# Editing an antibody against an Ead/Ea22-like protein

The target is a bacterial Ead/Ea22-like family protein, or possibly one domain of it. The site spans a helix near its N-terminus and the helix and short tail at its C-terminus.

Target sequence: MSELTPEKLEEIKLRCNSATAGPWVSYIEGRDHISGSSFIRTAKDDIELTGATTEDQDFIAHARQDVPLLLSEIARLRKL

Starting antibody Fv: VH: QITLKESGPTLVKPTQTLTLTCTVSGFSVSDYLVHWIRQPPGKALEWLGVISSEGTKLYNAAFMSRLTITKDNSKNQVVLTMNNMDPVDTATYYCARIADDNVAFEYWGQGTLVTVSS VL: DIQMTQSPSSLSASVGDRVTITCKASQDVIFRLAWYQQKPGKAPKLLIYDAENRATGVPDRFSGSGYGTDFTFTISSLQPEDIATYFCQQDLEFPRTFGQGTKLEIK

Computed backbone of the complex, before any changes:
Amino acid sequence: MSELTPEKLEEIKLRCNSATAGPWVSYIEGRDHISGSSFIRTAKDDIELTGATTEDQDFIAHARQDVPLLLSEIARLRKL
Amino acid sequence: QITLKESGPTLVKPTQTLTLTCTVSGFSVSDYLVHWIRQPPGKALEWLGVISSEGTKLYNAAFMSRLTITKDNSKNQVVLTMNNMDPVDTATYYCARIADDNVAFEYWGQGTLVTVSS
Amino acid sequence: DIQMTQSPSSLSASVGDRVTITCKASQDVIFRLAWYQQKPGKAPKLLIYDAENRATGVPDRFSGSGYGTDFTFTISSLQPEDIATYFCQQDLEFPRTFGQGTKLEIK
Repeated sequence: MSELTPEKLEEIKLRCNSATAGPWVSYIEGRDHISGSSFIRTAKDDIELTGATTEDQDFIAHARQDVPLLLSEIARLRKL
Repeated sequence: QITLKESGPTLVKPTQTLTLTCTVSGFSVSDYLVHWIRQPPGKALEWLGVISSEGTKLYNAAFMSRLTITKDNSKNQVVLTMNNMDPVDTATYYCARIADDNVAFEYWGQGTLVTVSS
Repeated sequence: DIQMTQSPSSLSASVGDRVTITCKASQDVIFRLAWYQQKPGKAPKLLIYDAENRATGVPDRFSGSGYGTDFTFTISSLQPEDIATYFCQQDLEFPRTFGQGTKLEIK
């Protein structure tokens, strides 16, 4: 199991800063009142996922917010 | 022993493109982020950007329209390219890496002064 | 972007004096604050990381403290070799940002 070194944490943070800005919001056809398809709404273009389940899409959209939140908490906790 | 060394031209003319190479030893650019930082004479250090071990890039918004950072894992090199140079871009340019146990910049190249003038 | 403001911009002190430099962040950086020493023509040298921890090989006369937005760097007994410019830097967020520096001279 890999250790979360400072370098690894910086790499994860970099990926977050490089991806399309959040929040990302999952819209599922038939659940969220959408015409034509399921997609993740971002600050720019919508993302459509081929082969994803509802749970896969929801997870991916929420990770856009959850990963930065976890990074911030790790930064705070590792002082100790 | 971890070392970084900047190389490239020391004089460029306005509007020309600057290309600087950071050659590293004692670690692999496939394992560590490499940052570019510059310092205009007598002024504060300015962070320019970074390239990750995987090749993901992030640039300071103030420079992002003219800045490109690339790397060559086989040569253990990171390359800074900055278009449309201006006399205000005269600075010492550094590449740098964080420490093993914290995120401060422990390892710096010696720096290279780039002068932009007619 | 997080702006880092140092004071004073320059100071002059005698060997043996206690020297204090302050650094203020425009927003909360928790403890993610580093201090560097830079001598003319040289790259910066890391002295303090995470606000209060000395880097390897740094003499114990150098210390740092602070949390949030207000940080202090101290040289407990100034030595002749400490002539340099000192910078703070936040490493909580990208872009990394640096203070404008404090030029330290010996009387």

All structures and outcomes here are computed rather than measured, and real binding may differ. The prefixes H: and L: mark the binder's heavy and light chains, and unprefixed residues belong to the target. Numbering is sequential along each chain. Each mutant is built on and compared with the working design, the best so far, and its edits carry forward only if it improves on that design.

## L:I30V and L:R32K

Is this mutant predicted to bind the target worse?

Result: No, about equally. In CDR-L1, the smaller L:Val30 loses contact with Ala75, while L:Lys32 avoids the arginine's closeness to the similarly charged Lys13. Lost packing and eased repulsion may cancel out.

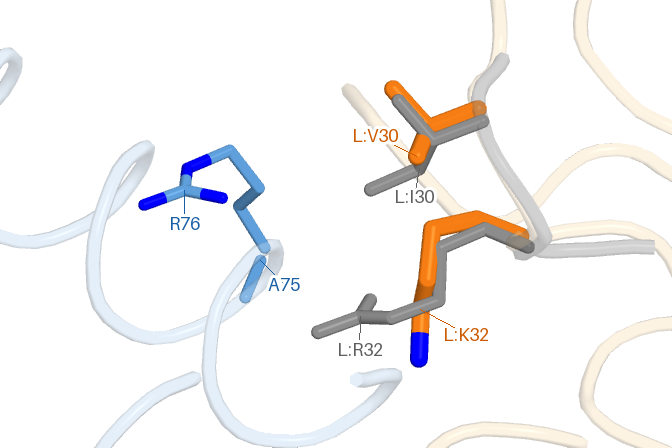
L:R32K and L:I30V, with old side chains in gray, new ones in orange, and target Ala75 and Arg76 in blue. In every panel, a dashed line is a polar contact in that particular model; the discussion ignores those that don't recur across predictions.

## H:L58I and L:F31L

In what direction, if any, do these edits move predicted binding?

Result: Downward. H:Leu58 normally rests against Leu14 and Asn17, and L:Phe31 against Ala75, Arg76 and Lys79. Reshaping either side chain may loosen the fit, but the mutant cannot be placed reliably on the target.

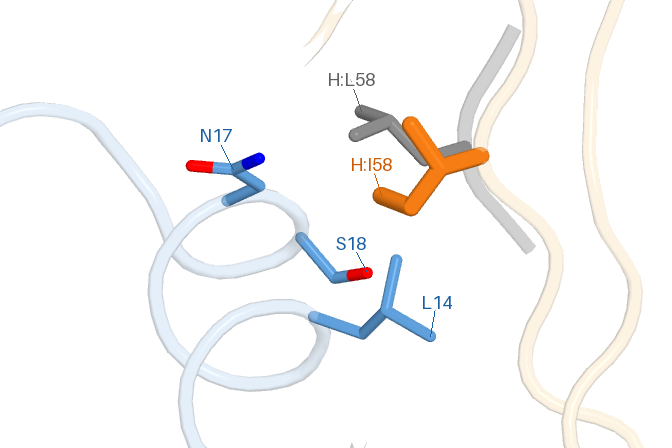
H:L58I with target Leu14, Asn17 and Ser18.

## H:L33M and L:R32Y

Suppose these edits are swapped in. Is that an upgrade for predicted binding?

Result: Yes, an upgrade, and both carry forward. H:Met33 in CDR-H1 keeps the backbone hydrogen bond to Glu7 and the packing against Glu10 and Glu11. L:Tyr32 replaces a positive charge near Lys13 with a neutral ring against Ala75, a plausible benefit, though neither edit is tested alone.

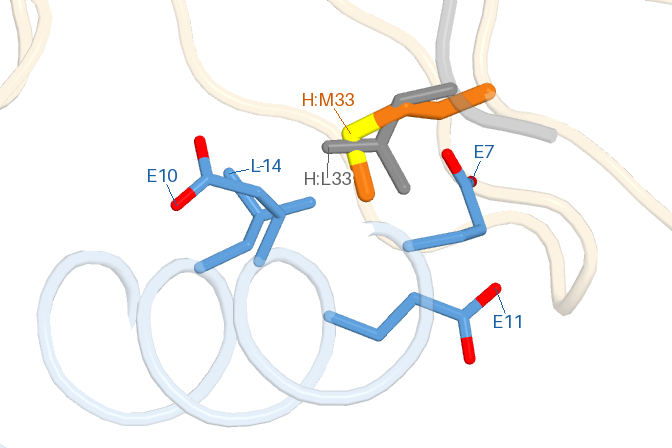
H:L33M with target Glu7, Glu10, Glu11 and Leu14.

## H:D31S, L:I30L, L:F31L and L:F94I

True or false: this mutant is expected to bind less well than the working design.

Result: True, far less well, and its position on the target is uncertain. H:Asp31 only grazes the site, but the other edits replace residues lying against Arg76 (L:Ile30), Lys79 (L:Phe31), and Lys13, Leu14 and Asn17 (L:Phe94). Losing the broad aromatic rings may be costly.

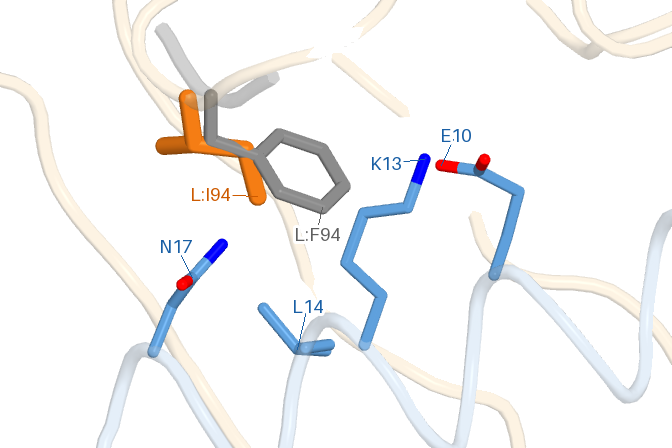
L:F94I with target Glu10, Lys13, Leu14 and Asn17.

## H:K57T, L:F31H and L:N53D

Is this mutant expected to bind worse?

Result: No, better, and it becomes the working design. H:Thr57 retains the backbone hydrogen bond to Ser18, and L:His31 the contact with Lys79. In CDR-L2, L:Asp53 forms a salt bridge to Lys79 where asparagine has no steady partner. Elsewhere, L:Asp28 pairs with Arg76 and H:Met33 reaches Leu14. Better charge matching at the basic C-terminal end probably contributes.

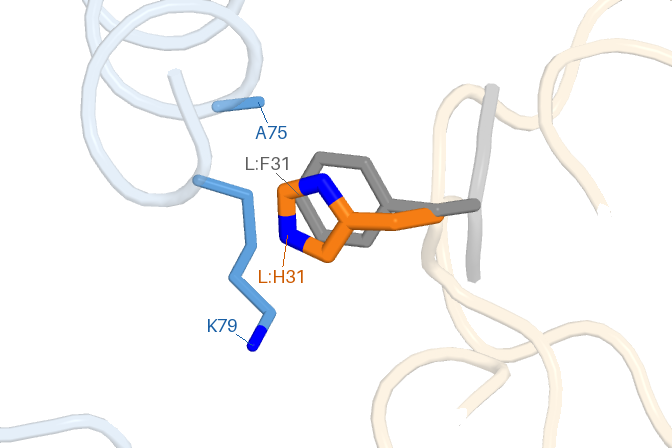
L:F31H with target Ala75 and Lys79.

## H:L58F and H:V103N

Which way, if any, does predicted binding move?

Result: It stays about level. H:Phe58 covers Leu14 and Asn17 as leucine does. In CDR-H3, H:Asn103 gives up valine's contact with Pro6 but adds a hydrogen bond to Glu10. The salt bridges from L:Asp28 and L:Asp53 disappear, so gains and losses may balance.

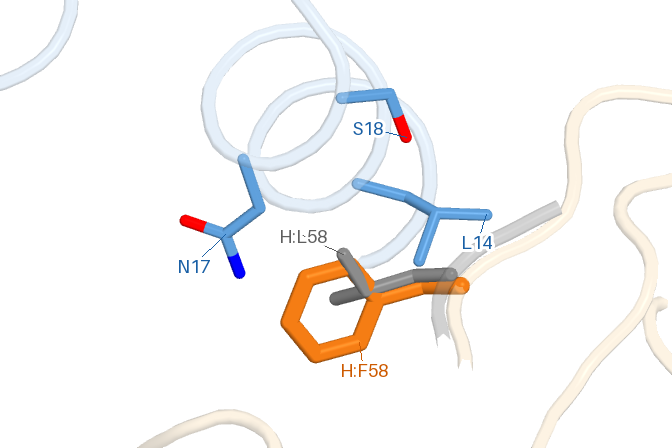
H:L58F with target Leu14, Asn17 and Ser18.

## L:H31R and L:R96P

Suppose the binder takes these edits. Is that a predicted upgrade?

Result: No, a large downgrade, with no dependable model of the complex. Proline in CDR-L3 cannot reproduce the salt bridge from L:Arg96 to Glu10, and arginine brings a positive charge to where L:His31 meets Lys79. Either could hurt.

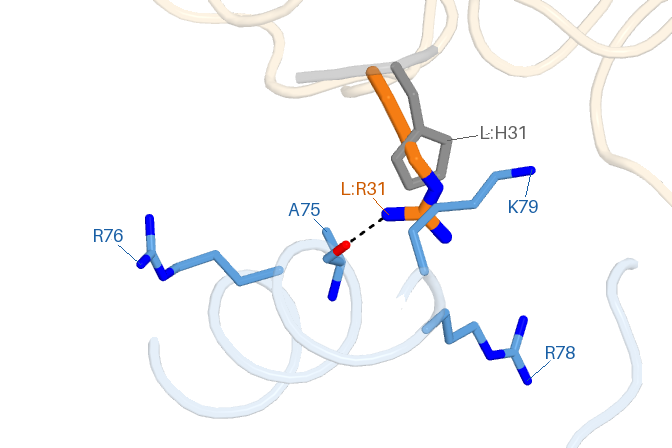
L:H31R with target Ala75, Arg76, Arg78 and Lys79.

## H:L58N, H:N102D, H:V103I and L:D50R

True or false: these edits weaken predicted binding.

Result: True, greatly. H:Asn58 trades packing against Asn17 for a hydrogen bond to Ser18, while H:Thr57 loses its own bond there and H:Met33 and H:Thr56 leave Leu14. H:Ile103 loses Pro6, which H:Asp102, like the asparagine, hardly reaches. L:Arg50 gains contact with Leu80, but its charge may be unwelcome near Lys79.

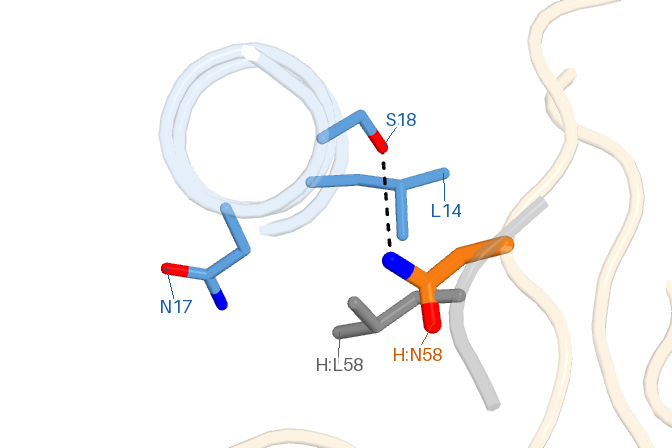
H:L58N with target Leu14, Asn17 and Ser18.

## H:V50M and H:T56Y

Is this mutant predicted to bind worse?

Result: Yes, far worse. Both original CDR-H2 residues sit against Leu14. H:Met50 still does, but H:Tyr56 only brushes it. H:Met33 also loses packing against Glu7 and Leu14, and H:Thr57 its bond to Ser18, suggesting that extra bulk here disturbs the surrounding fit.

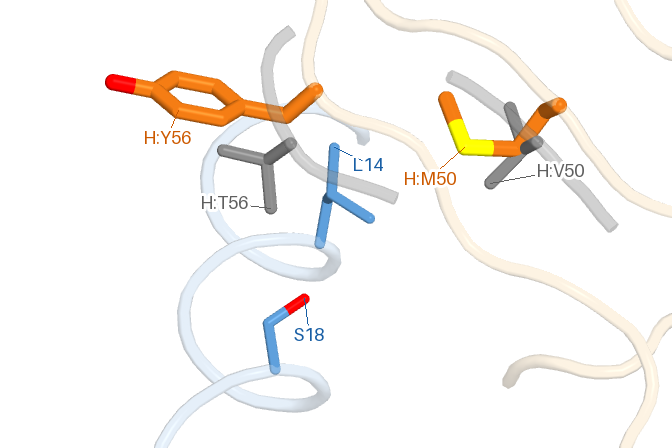
H:T56Y and H:V50M with target Leu14 and Ser18.

## H:T57V, L:D50T and L:R96K

In what direction, if any, does computed binding shift?

Result: Upward, so these edits are kept. L:Thr50 settles against Lys79 and Leu80, whereas aspartate only skims Lys79. H:Val57 preserves the backbone bond to Ser18, and L:Lys96 the salt bridge to Glu10, still close to Lys13. New hydrogen bonds join L:His31 and L:Tyr32 to the backbone of Arg78, and the backbone of H:Val103 to that of Leu80. A closer hold on the tail may explain the gain.

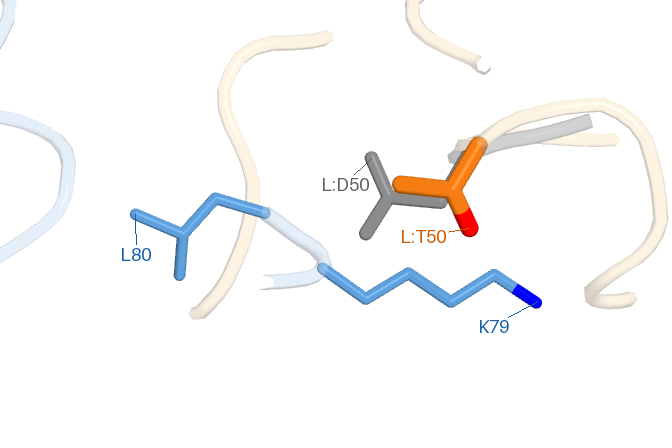
L:D50T with target Lys79 and Leu80.

## H:V57T, H:V103R, L:E52D and L:D91T

Suppose these edits go in. Is an upgrade in binding expected?

Result: Yes, and this becomes the working design. H:Arg103 gives up valine's Pro6 contact and backbone bond to Leu80, but lies against Leu80 and forms a salt bridge to Glu10. H:Thr57 keeps the Ser18 bond and L:Asp52 the Lys79 salt bridge, while L:Thr91 removes an acid near Glu10. L:Glu93 now pairs with Lys13. Improved charge pairing seems to outweigh some lost tail contacts.

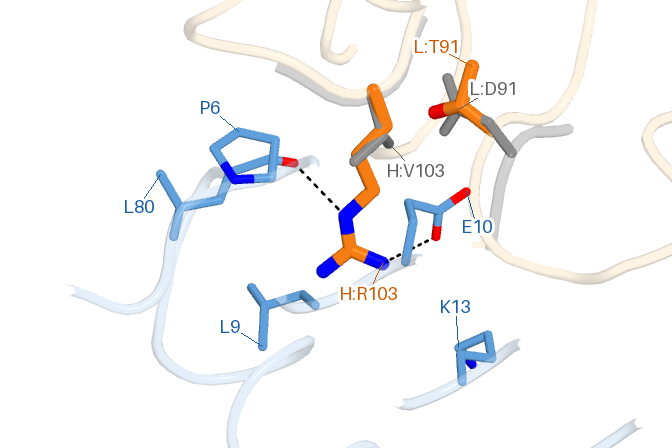
H:V103R and L:D91T with target Pro6, Leu9, Glu10, Lys13 and Leu80.

## H:T56N, H:L58N and L:Y32G

True or false: modelled binding falls short of the working design's.

Result: True, it is weaker. Glycine loses L:Tyr32's packing against Ala75 and Leu80 and its hydrogen bonds to the backbone of Ala75 and Arg78. H:Asn56 largely lets go of Leu14, and H:Asn58 again swaps Asn17 for Ser18 as H:Thr57 loses its bond. Both ends of the site appear less well held.

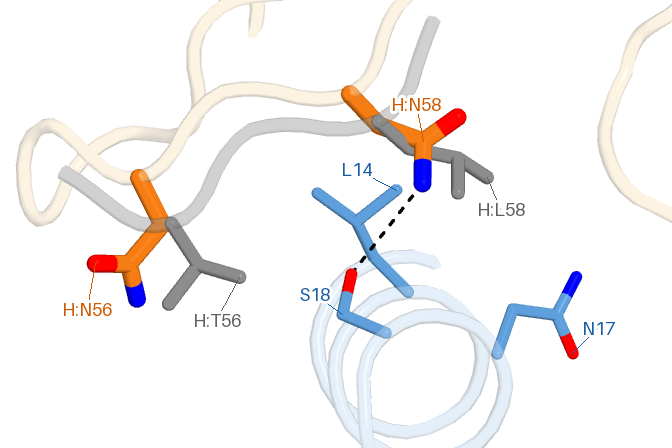
H:L58N and H:T56N with target Leu14, Asn17 and Ser18.

## H:I98L, L:T50D, L:E93T and L:F94Y

Is worse binding predicted for this mutant?

Result: Yes, much worse. H:Leu98 meets Glu10 instead of Pro6 and Glu7, L:Thr93 loses the salt bridge to Lys13, and L:Tyr32 releases Arg78 and Leu80. New hydrogen bonds, from L:Tyr94 to Glu10 and a backbone one between L:Asp50 and Lys79, apparently do not compensate.

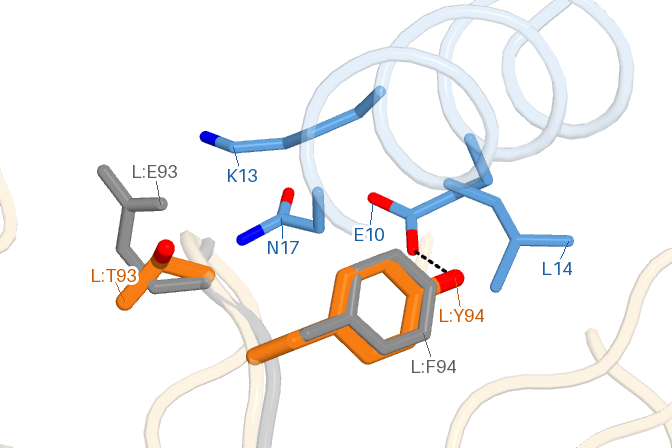
L:F94Y and L:E93T with target Glu10, Lys13, Leu14 and Asn17.

## H:N102Y, L:D53E and L:F94T

Which way, if any, do these edits move expected binding?

Result: Sharply downward, leaving no trustworthy binding arrangement. Threonine probably cannot match L:Phe94's coverage of Glu10, Lys13 and Leu14. However, lengthening L:Asp53, a partner of Lys79, or enlarging H:Asn102, on the fringe near Pro6 and Leu80, may also matter.

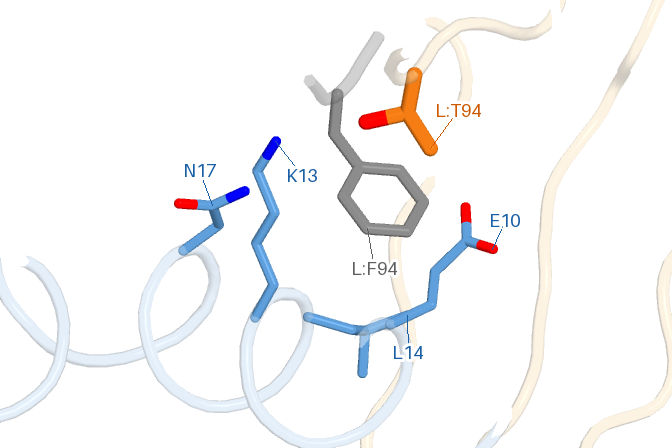
L:F94T with target Glu10, Lys13, Leu14 and Asn17.

## H:V50W, H:T57H and L:Y32M

Suppose these edits are made. Do they upgrade predicted binding?

Result: No, they are a major downgrade, and the new contacts are too uncertain to read. Tryptophan may crowd Leu14 where H:Val50 fits, and methionine lacks the hydroxyl that L:Tyr32 can offer the target backbone. H:Thr57's bond to Ser18 is a backbone one, so histidine's effect is unclear.

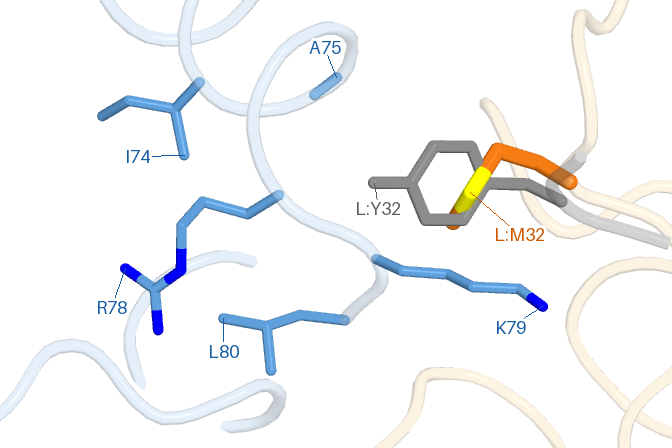
L:Y32M, overlaid on the working design's pose, with target Ile74, Ala75, Arg78, Lys79 and Leu80.

## H:M33L, L:I30V and L:T50D

True or false: this mutant is predicted to bind less well.

Result: True. H:Leu33 matches methionine's contacts, which hints that the cost lies in the light chain. L:Val30 scarcely reaches Ala75 and Arg76, and L:Asp50 trades packing against Lys79 for a backbone hydrogen bond. As in the other mutant with L:T50D, L:Tyr32 loses Arg78 and Leu80.

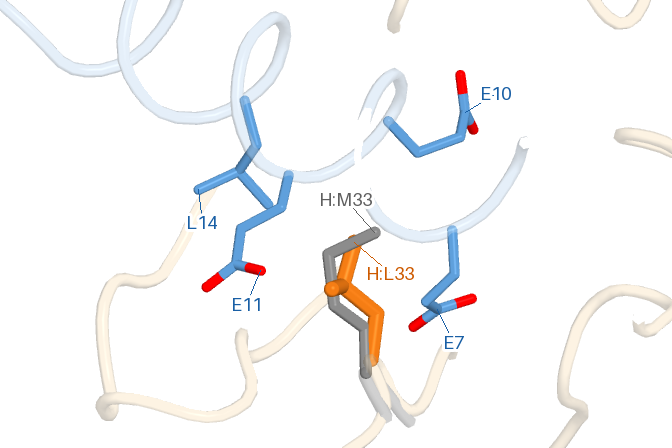
H:M33L with target Glu7, Glu10, Glu11 and Leu14.

## H:Y32H, H:L58I and L:F94Y

Is this mutant expected to bind the target worse?

Result: Yes, far worse. H:His32 adds a hydrogen bond to Glu7, L:Tyr94 replaces packing against Glu10 with a hydrogen bond, and H:Ile58 keeps leucine's partners. Elsewhere, H:Thr57 loses Ser18 and H:Ile98 loses Pro6. These modest shifts do not fully explain so large a drop.

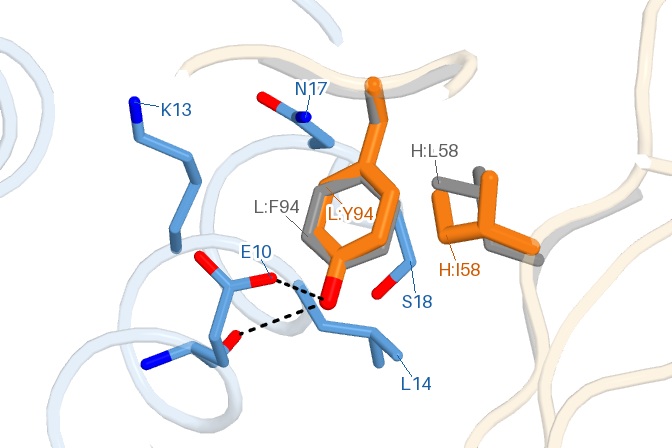
L:F94Y and H:L58I with target Glu10, Lys13, Leu14, Asn17 and Ser18.

## The final design

The best design is the one reached with H:V57T, H:V103R, L:E52D and L:D91T. Its interface is confidently modelled, and it is predicted to bind far better than the start. Altogether it carries H:L33M, H:K57T, H:V103R, L:F31H, L:R32Y, L:D50T, L:E52D, L:N53D, L:D91T and L:R96K.

Final sequence: VH: QITLKESGPTLVKPTQTLTLTCTVSGFSVSDYMVHWIRQPPGKALEWLGVISSEGTTLYNAAFMSRLTITKDNSKNQVVLTMNNMDPVDTATYYCARIADDNRAFEYWGQGTLVTVSS VL: DIQMTQSPSSLSASVGDRVTITCKASQDVIHYLAWYQQKPGKAPKLLIYTADDRATGVPDRFSGSGYGTDFTFTISSLQPEDIATYFCQQTLEFPKTFGQGTKLEIK

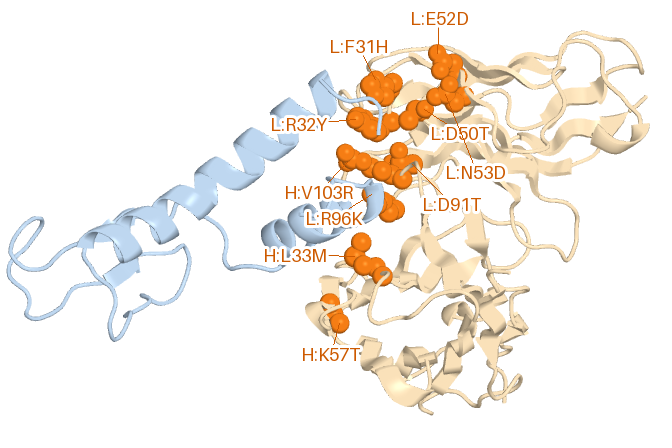
The final complex, with the target pale blue, the binder pale orange and side chains that differ from the start as orange spheres.

## What this target wants

Because edits come in groups, preferences at single positions are inferences. Along the N-terminal helix, the predictions favor complementary charges: H:Arg103 and L:Lys96 for Glu10, L:Glu93 for Lys13, and H:Glu54 for Arg15. They also favor hydrophobic packing from H:Met33 and H:Ile98 around Glu7, with Leu14 enclosed by compact H:Val50 and H:Thr56, aromatic L:Phe94, and leucine or phenylalanine at H:58.

At the C-terminal end, they favor L:Ile30 against Ala75 and Arg76, L:Tyr32 bonding to the target backbone, and Lys79 surrounded by L:His31, small neutral L:Thr50 and acids at L:52 and L:53.

The predictions argue against bulk at H:50, asparagine or isoleucine at H:58, leucine or arginine at L:31, charge at L:50, proline at L:96, and replacing H:Thr56, L:Tyr32 or L:Phe94. An added hydrogen bond seldom appears to repay disturbed packing.